# Antibody Fv designs against the MutS2 Smr domain

The target is the Smr domain of endonuclease MutS2 from *Streptococcus thermophilus*.

Target sequence: LDLRGKRYEEAMQELDAFIDQALLNNMSQVEIIHGIGTGVIRDAVTKYLRRHRHVKNFEYAPQSAGGSGCTIATLG

Starting Fv, numbered sequentially along each chain: VH: QVQLQQSGPELVKPGASVKMSCKASGYTFTDYLIGWVKQRTGQGLEWIGEIQPNKGDAYYNEKFKDKATLTADKSSNTAYMQLSSLTSEDSAVYFCARILSYSIPAFDYWGQGTTVTVSS VL: DIELTQSPASLSASVGETVTITCRASGNIYGVLAWYQQKQGKSPQLLVYKASTLADGVPSRFSGSGSGTQYSLKINSLQPEDFGSYYCQHDVDWDMWTFGGGTKLEIK

All structures and binding changes are computed predictions, not measurements.

## Design 1: heavy-chain S103D, light-chain W94Y

Against the target, S to D at heavy-chain position 103 with W to Y at light-chain position 94 makes for an essentially unchanged binder, as modelled. In CDR-H3, D103 keeps target Y48 and reaches M12 and D16, although repulsion from D16 may offset the added packing. In CDR-L3, Y94 covers target D43, T46 and K47 as tryptophan does. The starting Fv remains the reference.

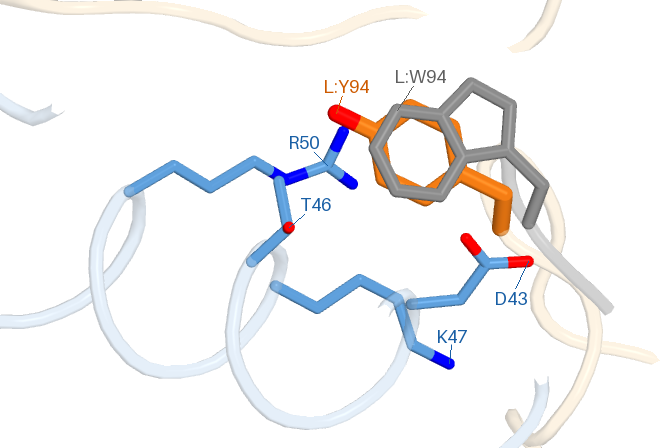
Light-chain W94Y (old side chain gray, new orange) beside target D43, T46, K47 and R50 (blue). In every panel, a dashed line is a polar contact in that particular model; the text counts only contacts that most of the models share.

## Design 2: heavy-chain L33D, Y102V

Were the heavy chain to take on L to D at position 33 and Y to V at position 102, the predicted result would be weaker binding. L33 in CDR-H1 rests against target R51, which aspartate only grazes despite its complementary charge. V102 retains target Y48, R51 and H52 but loses tyrosine's packing and hydrogen bond with R53. Both replacements may be too short, and neither is kept.

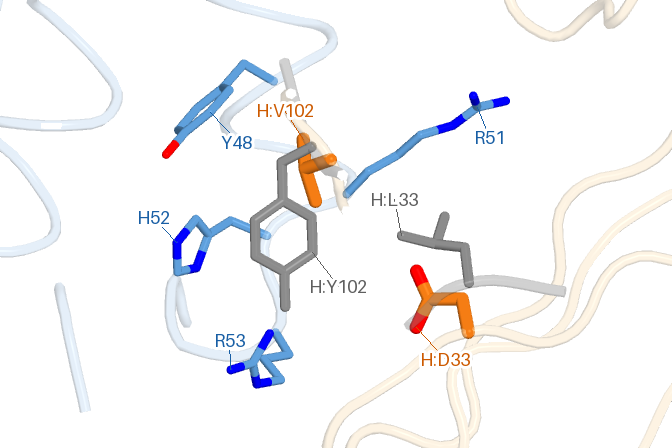
Heavy-chain Y102V and L33D with target Y48, R51, H52 and R53.

## Design 3: heavy-chain N54S, light-chain D91W

Per the model, N to S at heavy-chain position 54 with D to W at light-chain position 91 probably impairs recognition severely. No reliable complex emerges. In the reference, N54 in CDR-H2 hydrogen-bonds to the target R53 backbone, and D91 forms a salt bridge with R51 that tryptophan cannot supply.

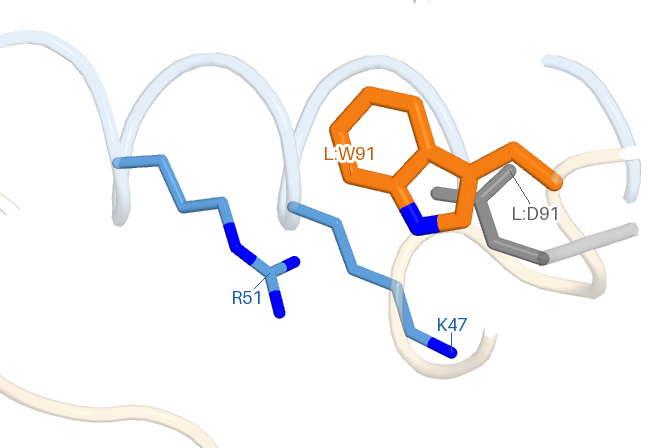
Light-chain D91W with target K47 and R51.

## Design 4: heavy-chain E50Q, S103A

The heavy-chain variant with E to Q at position 50 and S to A at position 103 is expected to lose much of its affinity. Its placement is uncertain. Glutamine removes the CDR-H2 charge that pairs with target R51, while alanine removes a hydroxyl beside target Y48.

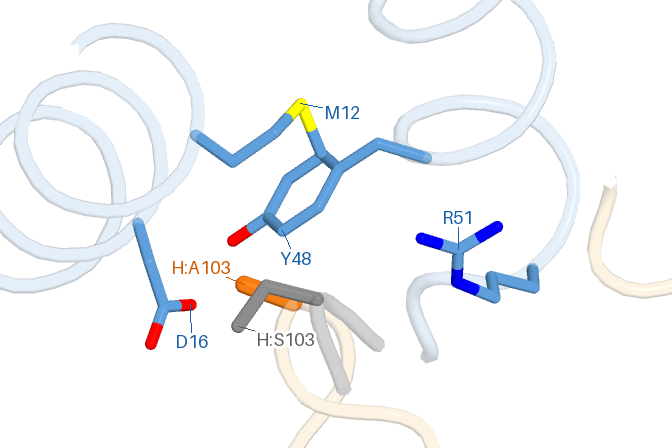
Heavy-chain S103A with target M12, D16, Y48 and R51.

## Design 5: heavy-chain E50Q, Y59F

Against the target, E to Q at heavy-chain position 50 with Y to F at position 59 makes for a far worse predicted binder. Again no dependable complex forms. Phenylalanine preserves the ring that lies against target R50, so suspicion falls on the mutation shared with design 4 and its lost salt bridge to R51.

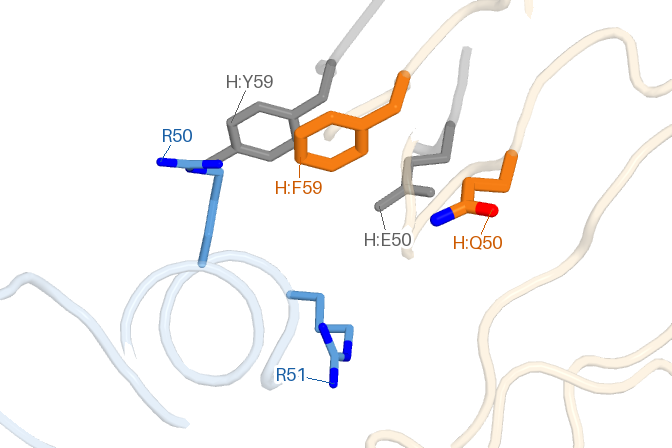
Heavy-chain E50Q and Y59F with target R50 and R51.

## Design 6: heavy-chain D31Y, L33W

Were the heavy chain to adopt D to Y at position 31 and L to W at position 33, modelled binding would decline. Y31 trades a salt bridge with target R53 for packing. W33 adds target R50 and a hydrogen bond to the R51 backbone, but heavy-chain Q52 and N54 lose their bonds to the target backbone. The added bulk may displace these neighbors.

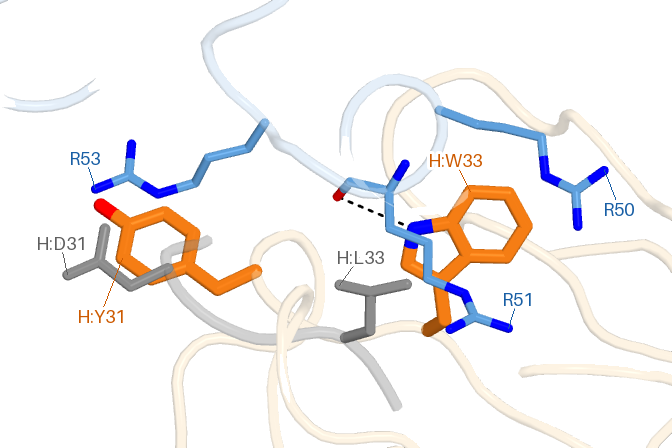
Heavy-chain L33W and D31Y with target R50, R51 and R53.

## Design 7: heavy-chain N54F, light-chain D91E

Per the model, N to F at heavy-chain position 54 with D to E at light-chain position 91 probably enhances recognition. F54 gives up a hydrogen bond but still lies against target R53, and aromatic rings generally suit arginine's flat, charged group. E91 keeps the R51 salt bridge and adds one to target K47. Either mutation could be responsible, and this design becomes the reference.

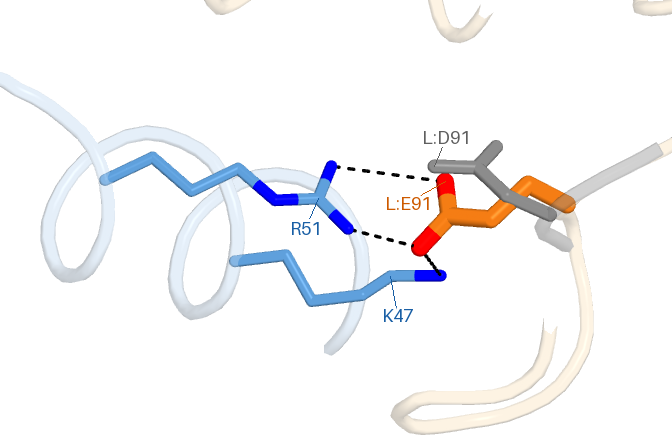
Light-chain D91E with target K47 and R51.

## Design 8: heavy-chain Y102R, light-chain V92N

The variant with Y to R at heavy-chain position 102 and V to N at light-chain position 92 is predicted to lose affinity sharply. It finds no credible docking. Arginine brings positive charge beside target R51 and R53, a plausible source of repulsion. V92 bonds to target K47 through its backbone, which asparagine could in principle also do.

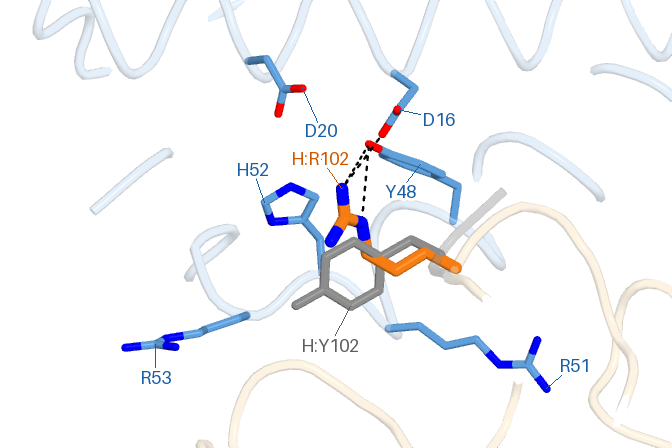
Heavy-chain Y102R with target D16, Y48, R51, H52 and R53.

## Design 9: light-chain V92E, W97Q

Against the target, V to E at light-chain position 92 with W to Q at position 97 makes for a worse binder in the prediction. E92 keeps the backbone bond to target K47 without gaining a salt bridge. Q97, like tryptophan, hardly reaches target R51. Light-chain E91 loses its backbone bond to K47 and W94 leaves target D43, suggesting a shift in CDR-L3.

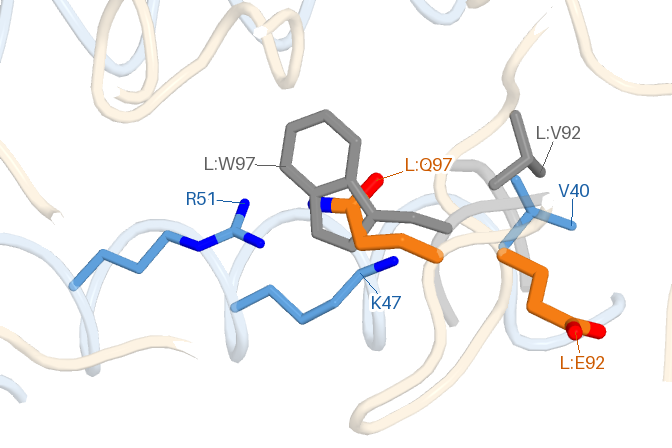
Light-chain V92E and W97Q with target V40, K47 and R51.

## Design 10: heavy-chain S103N, light-chain E91Y

Were the binder to take on S to N at heavy-chain position 103 and E to Y at light-chain position 91, a large loss of binding would be expected. The complex is poorly defined. Tyrosine cannot form salt bridges with target K47 and R51, and asparagine adds bulk beside target M12 and Y48.

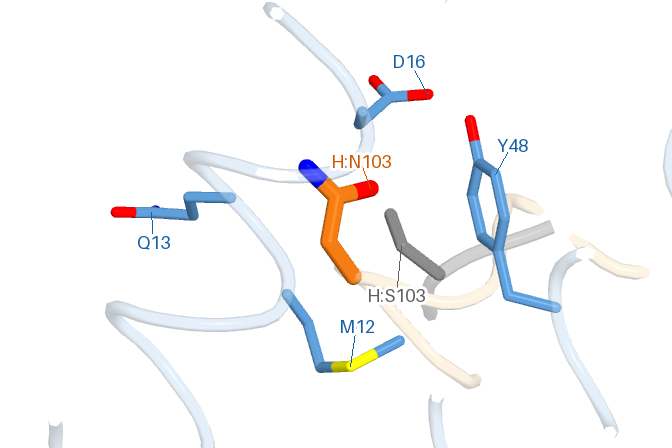
Heavy-chain S103N with target M12, Q13, D16 and Y48.

## Design 11: heavy-chain Y59F, light-chain E91D

Per the model, Y to F at heavy-chain position 59 with E to D at light-chain position 91 probably improves recognition. F59 still rests on target R50, and the restored aspartate now bridges both K47 and R51, so glutamate's length appears unnecessary. The contacts do not explain the gain, but tolerance of F59 further implicates E50Q in design 5. This design becomes the reference.

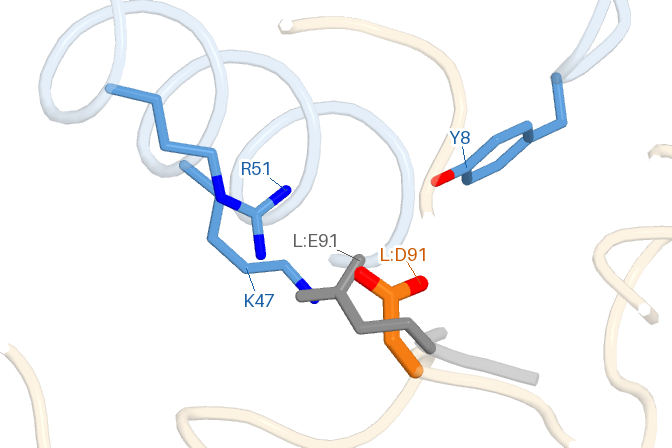
Light-chain E91D with target Y8, K47 and R51.

## Design 12: heavy-chain K55M, light-chain D91I

The variant with K to M at heavy-chain position 55 and D to I at light-chain position 91 is expected to lose affinity heavily. No convincing complex is found. K55 hydrogen-bonds to the backbone of target R50, H52 and V55, where a helix gives way to a loop. Methionine lacks that amine, and isoleucine lacks the charge for target K47 and R51.

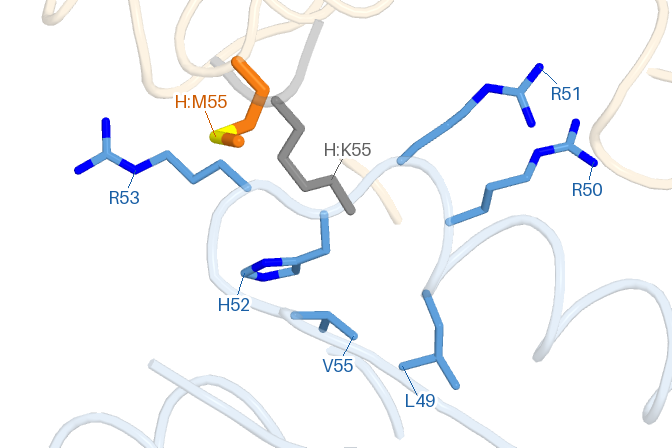
Heavy-chain K55M with target L49, R50, R51, H52, R53 and V55.

## Design 13: heavy-chain F59L, S103N

Against the target, F to L at heavy-chain position 59 with S to N at position 103 makes for a much poorer modelled binder. L59 still touches target R50, while N103 keeps M12 and Y48, reaches D16 and bonds to the M12 backbone. These contacts leave the drop unexplained. Losing the ring may matter, but N103 also appears in design 10.

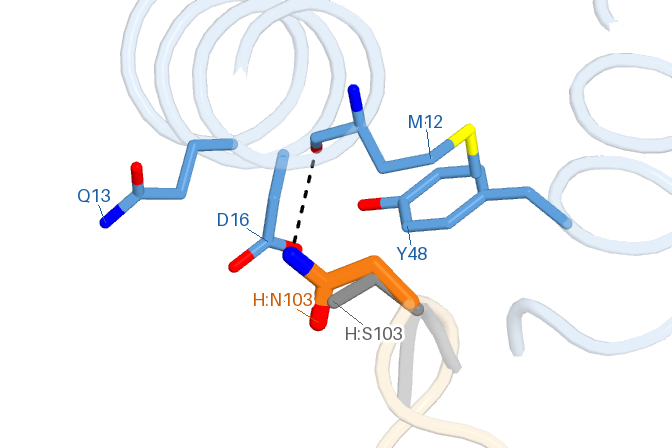
Heavy-chain S103N with target M12, Q13, D16 and Y48.

## Design 14: heavy-chain Y102W, light-chain Y30F

Were the binder to carry Y to W at heavy-chain position 102 and Y to F at light-chain position 30, predicted binding would weaken. W102 packs against target R53 and bonds to H52, but tyrosine's bond to the R53 backbone disappears, perhaps a costly exchange. Heavy-chain S103 also leaves target M12. F30 in CDR-L1 retains target Y8 and V40.

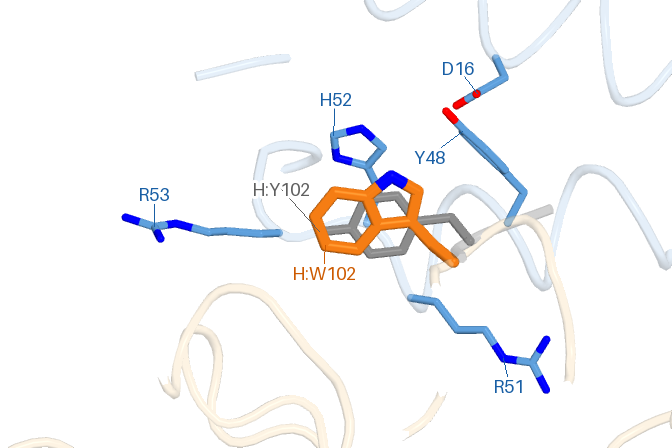
Heavy-chain Y102W with target D16, Y48, R51, H52 and R53.

## Design 15: light-chain V92D, W94D

Per the model, V to D at light-chain position 92 with W to D at position 94 probably impairs recognition greatly. D92 makes a backbone bond to target K47, but D94 abandons the packing on D43, T46 and K47. Light-chain D93 loses its K47 bond and approaches target D43. Lost packing and crowded negative charge may both contribute.

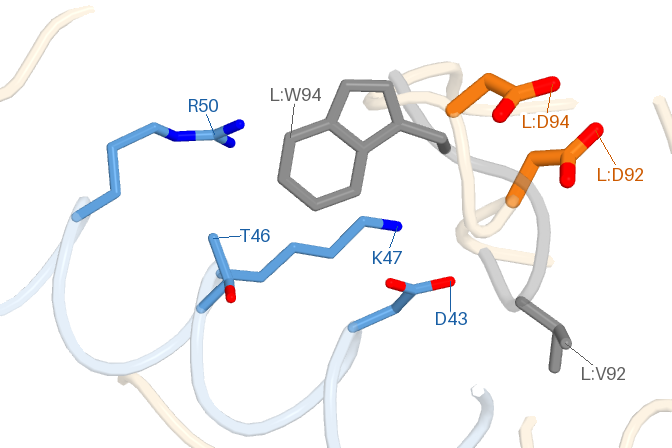
Light-chain W94D and V92D with target D43, T46, K47 and R50.

## Design 16: light-chain D93P, W97Y

The light-chain variant with D to P at position 93 and W to Y at position 97 is predicted to lose affinity markedly. P93 adds packing on target Y8, D43 and A44, and Y97 hydrogen-bonds to R51. However, light-chain D91 loses its backbone bond to target K47, and W94 moves from D43 toward V40. CDR-L3 may be reshaped unfavorably despite the new contacts.

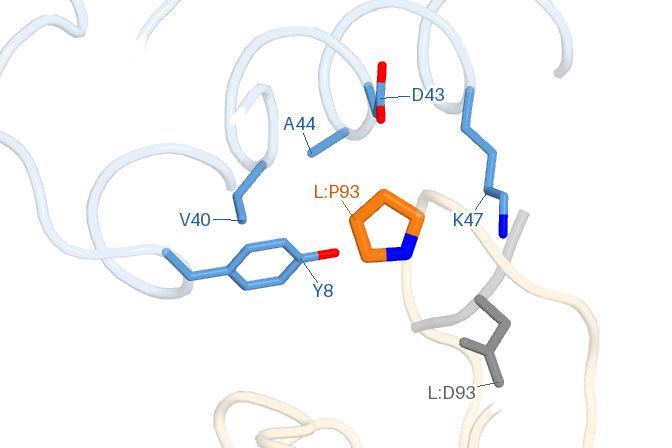
Light-chain D93P, with the old binder laid onto the new pose, beside target Y8, V40, D43, A44 and K47.

## Design 17: heavy-chain D31E, Q52L

Against the target, D to E at heavy-chain position 31 with Q to L at position 52 makes for a far weaker predicted binder. E31 keeps the salt bridge to target R53, but L52 cannot reproduce glutamine's bond to the R51 backbone. Heavy-chain T30 and K55 also lose bonds to target R53 and R50, respectively, suggesting a disrupted polar network.

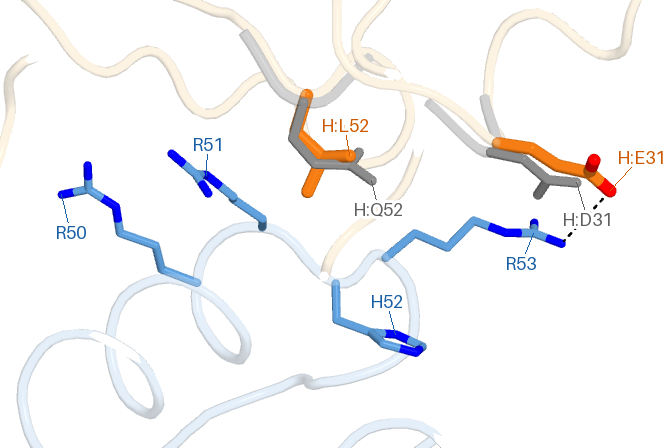
Heavy-chain Q52L and D31E with target R50, R51, H52 and R53.

## Design 18: heavy-chain A106V, light-chain W94L

Were the binder to take on A to V at heavy-chain position 106 and W to L at light-chain position 94, predicted binding would improve. L94 preserves packing on target D43, T46 and K47 and adds a bond from its own backbone to R50. V106 makes no stable target contact but may adjust CDR-H3, where S103 reaches target D16 and P105 reaches R51. Both mutations are kept, their contributions unresolved.

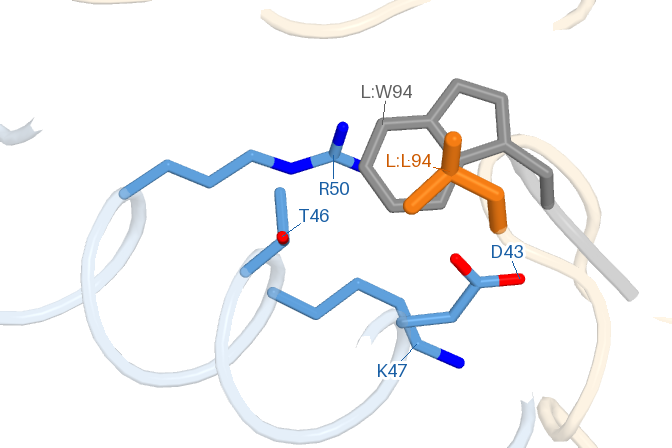
Light-chain W94L with target D43, T46, K47 and R50.

## The best design

Design 18 is the best overall, predicted to bind far better than the starting Fv through a confidently modelled interface. It carries heavy-chain N54F, Y59F and A106V and light-chain W94L.

Final sequence: VH: QVQLQQSGPELVKPGASVKMSCKASGYTFTDYLIGWVKQRTGQGLEWIGEIQPFKGDAFYNEKFKDKATLTADKSSNTAYMQLSSLTSEDSAVYFCARILSYSIPVFDYWGQGTTVTVSS VL: DIELTQSPASLSASVGETVTITCRASGNIYGVLAWYQQKQGKSPQLLVYKASTLADGVPSRFSGSGSGTQYSLKINSLQPEDFGSYYCQHDVDLDMWTFGGGTKLEIK

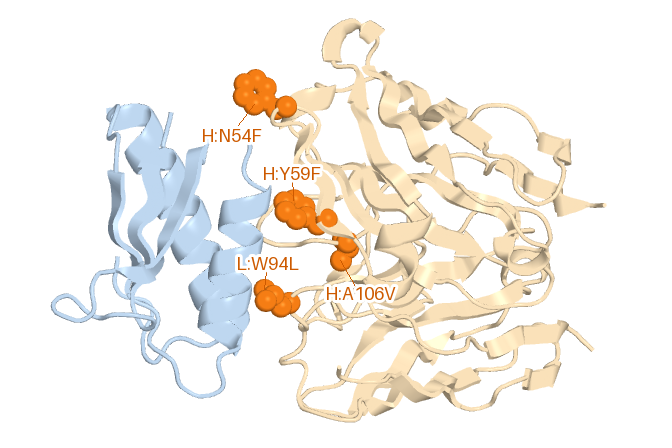
The final complex, with the target pale blue, the binder pale orange and side chains that differ from the start as orange spheres.

## What the target wants

The predictions favor acidic partners for the target's basic helix and following loop: heavy-chain E50 for R51, heavy-chain D31 for R53, and light-chain D or E at position 91 for K47 and R51. They also favor heavy-chain Q52, K55 and Y102, which hydrogen-bond to the target backbone.

Around these polar anchors, the preferred designs place heavy-chain F54 and F59 against target R53 and R50, keep heavy-chain L33 and a small residue at 103, and cover target D43, T46 and K47 with leucine or an aromatic at light-chain position 94.

Although mutations are only tested in pairs, the predictions argue against neutralizing heavy-chain position 50 or light-chain position 91, replacing the backbone-binding side chains, adding acids near target D43, or distorting CDR-L3. Extra contacts alone do not ensure better predicted binding.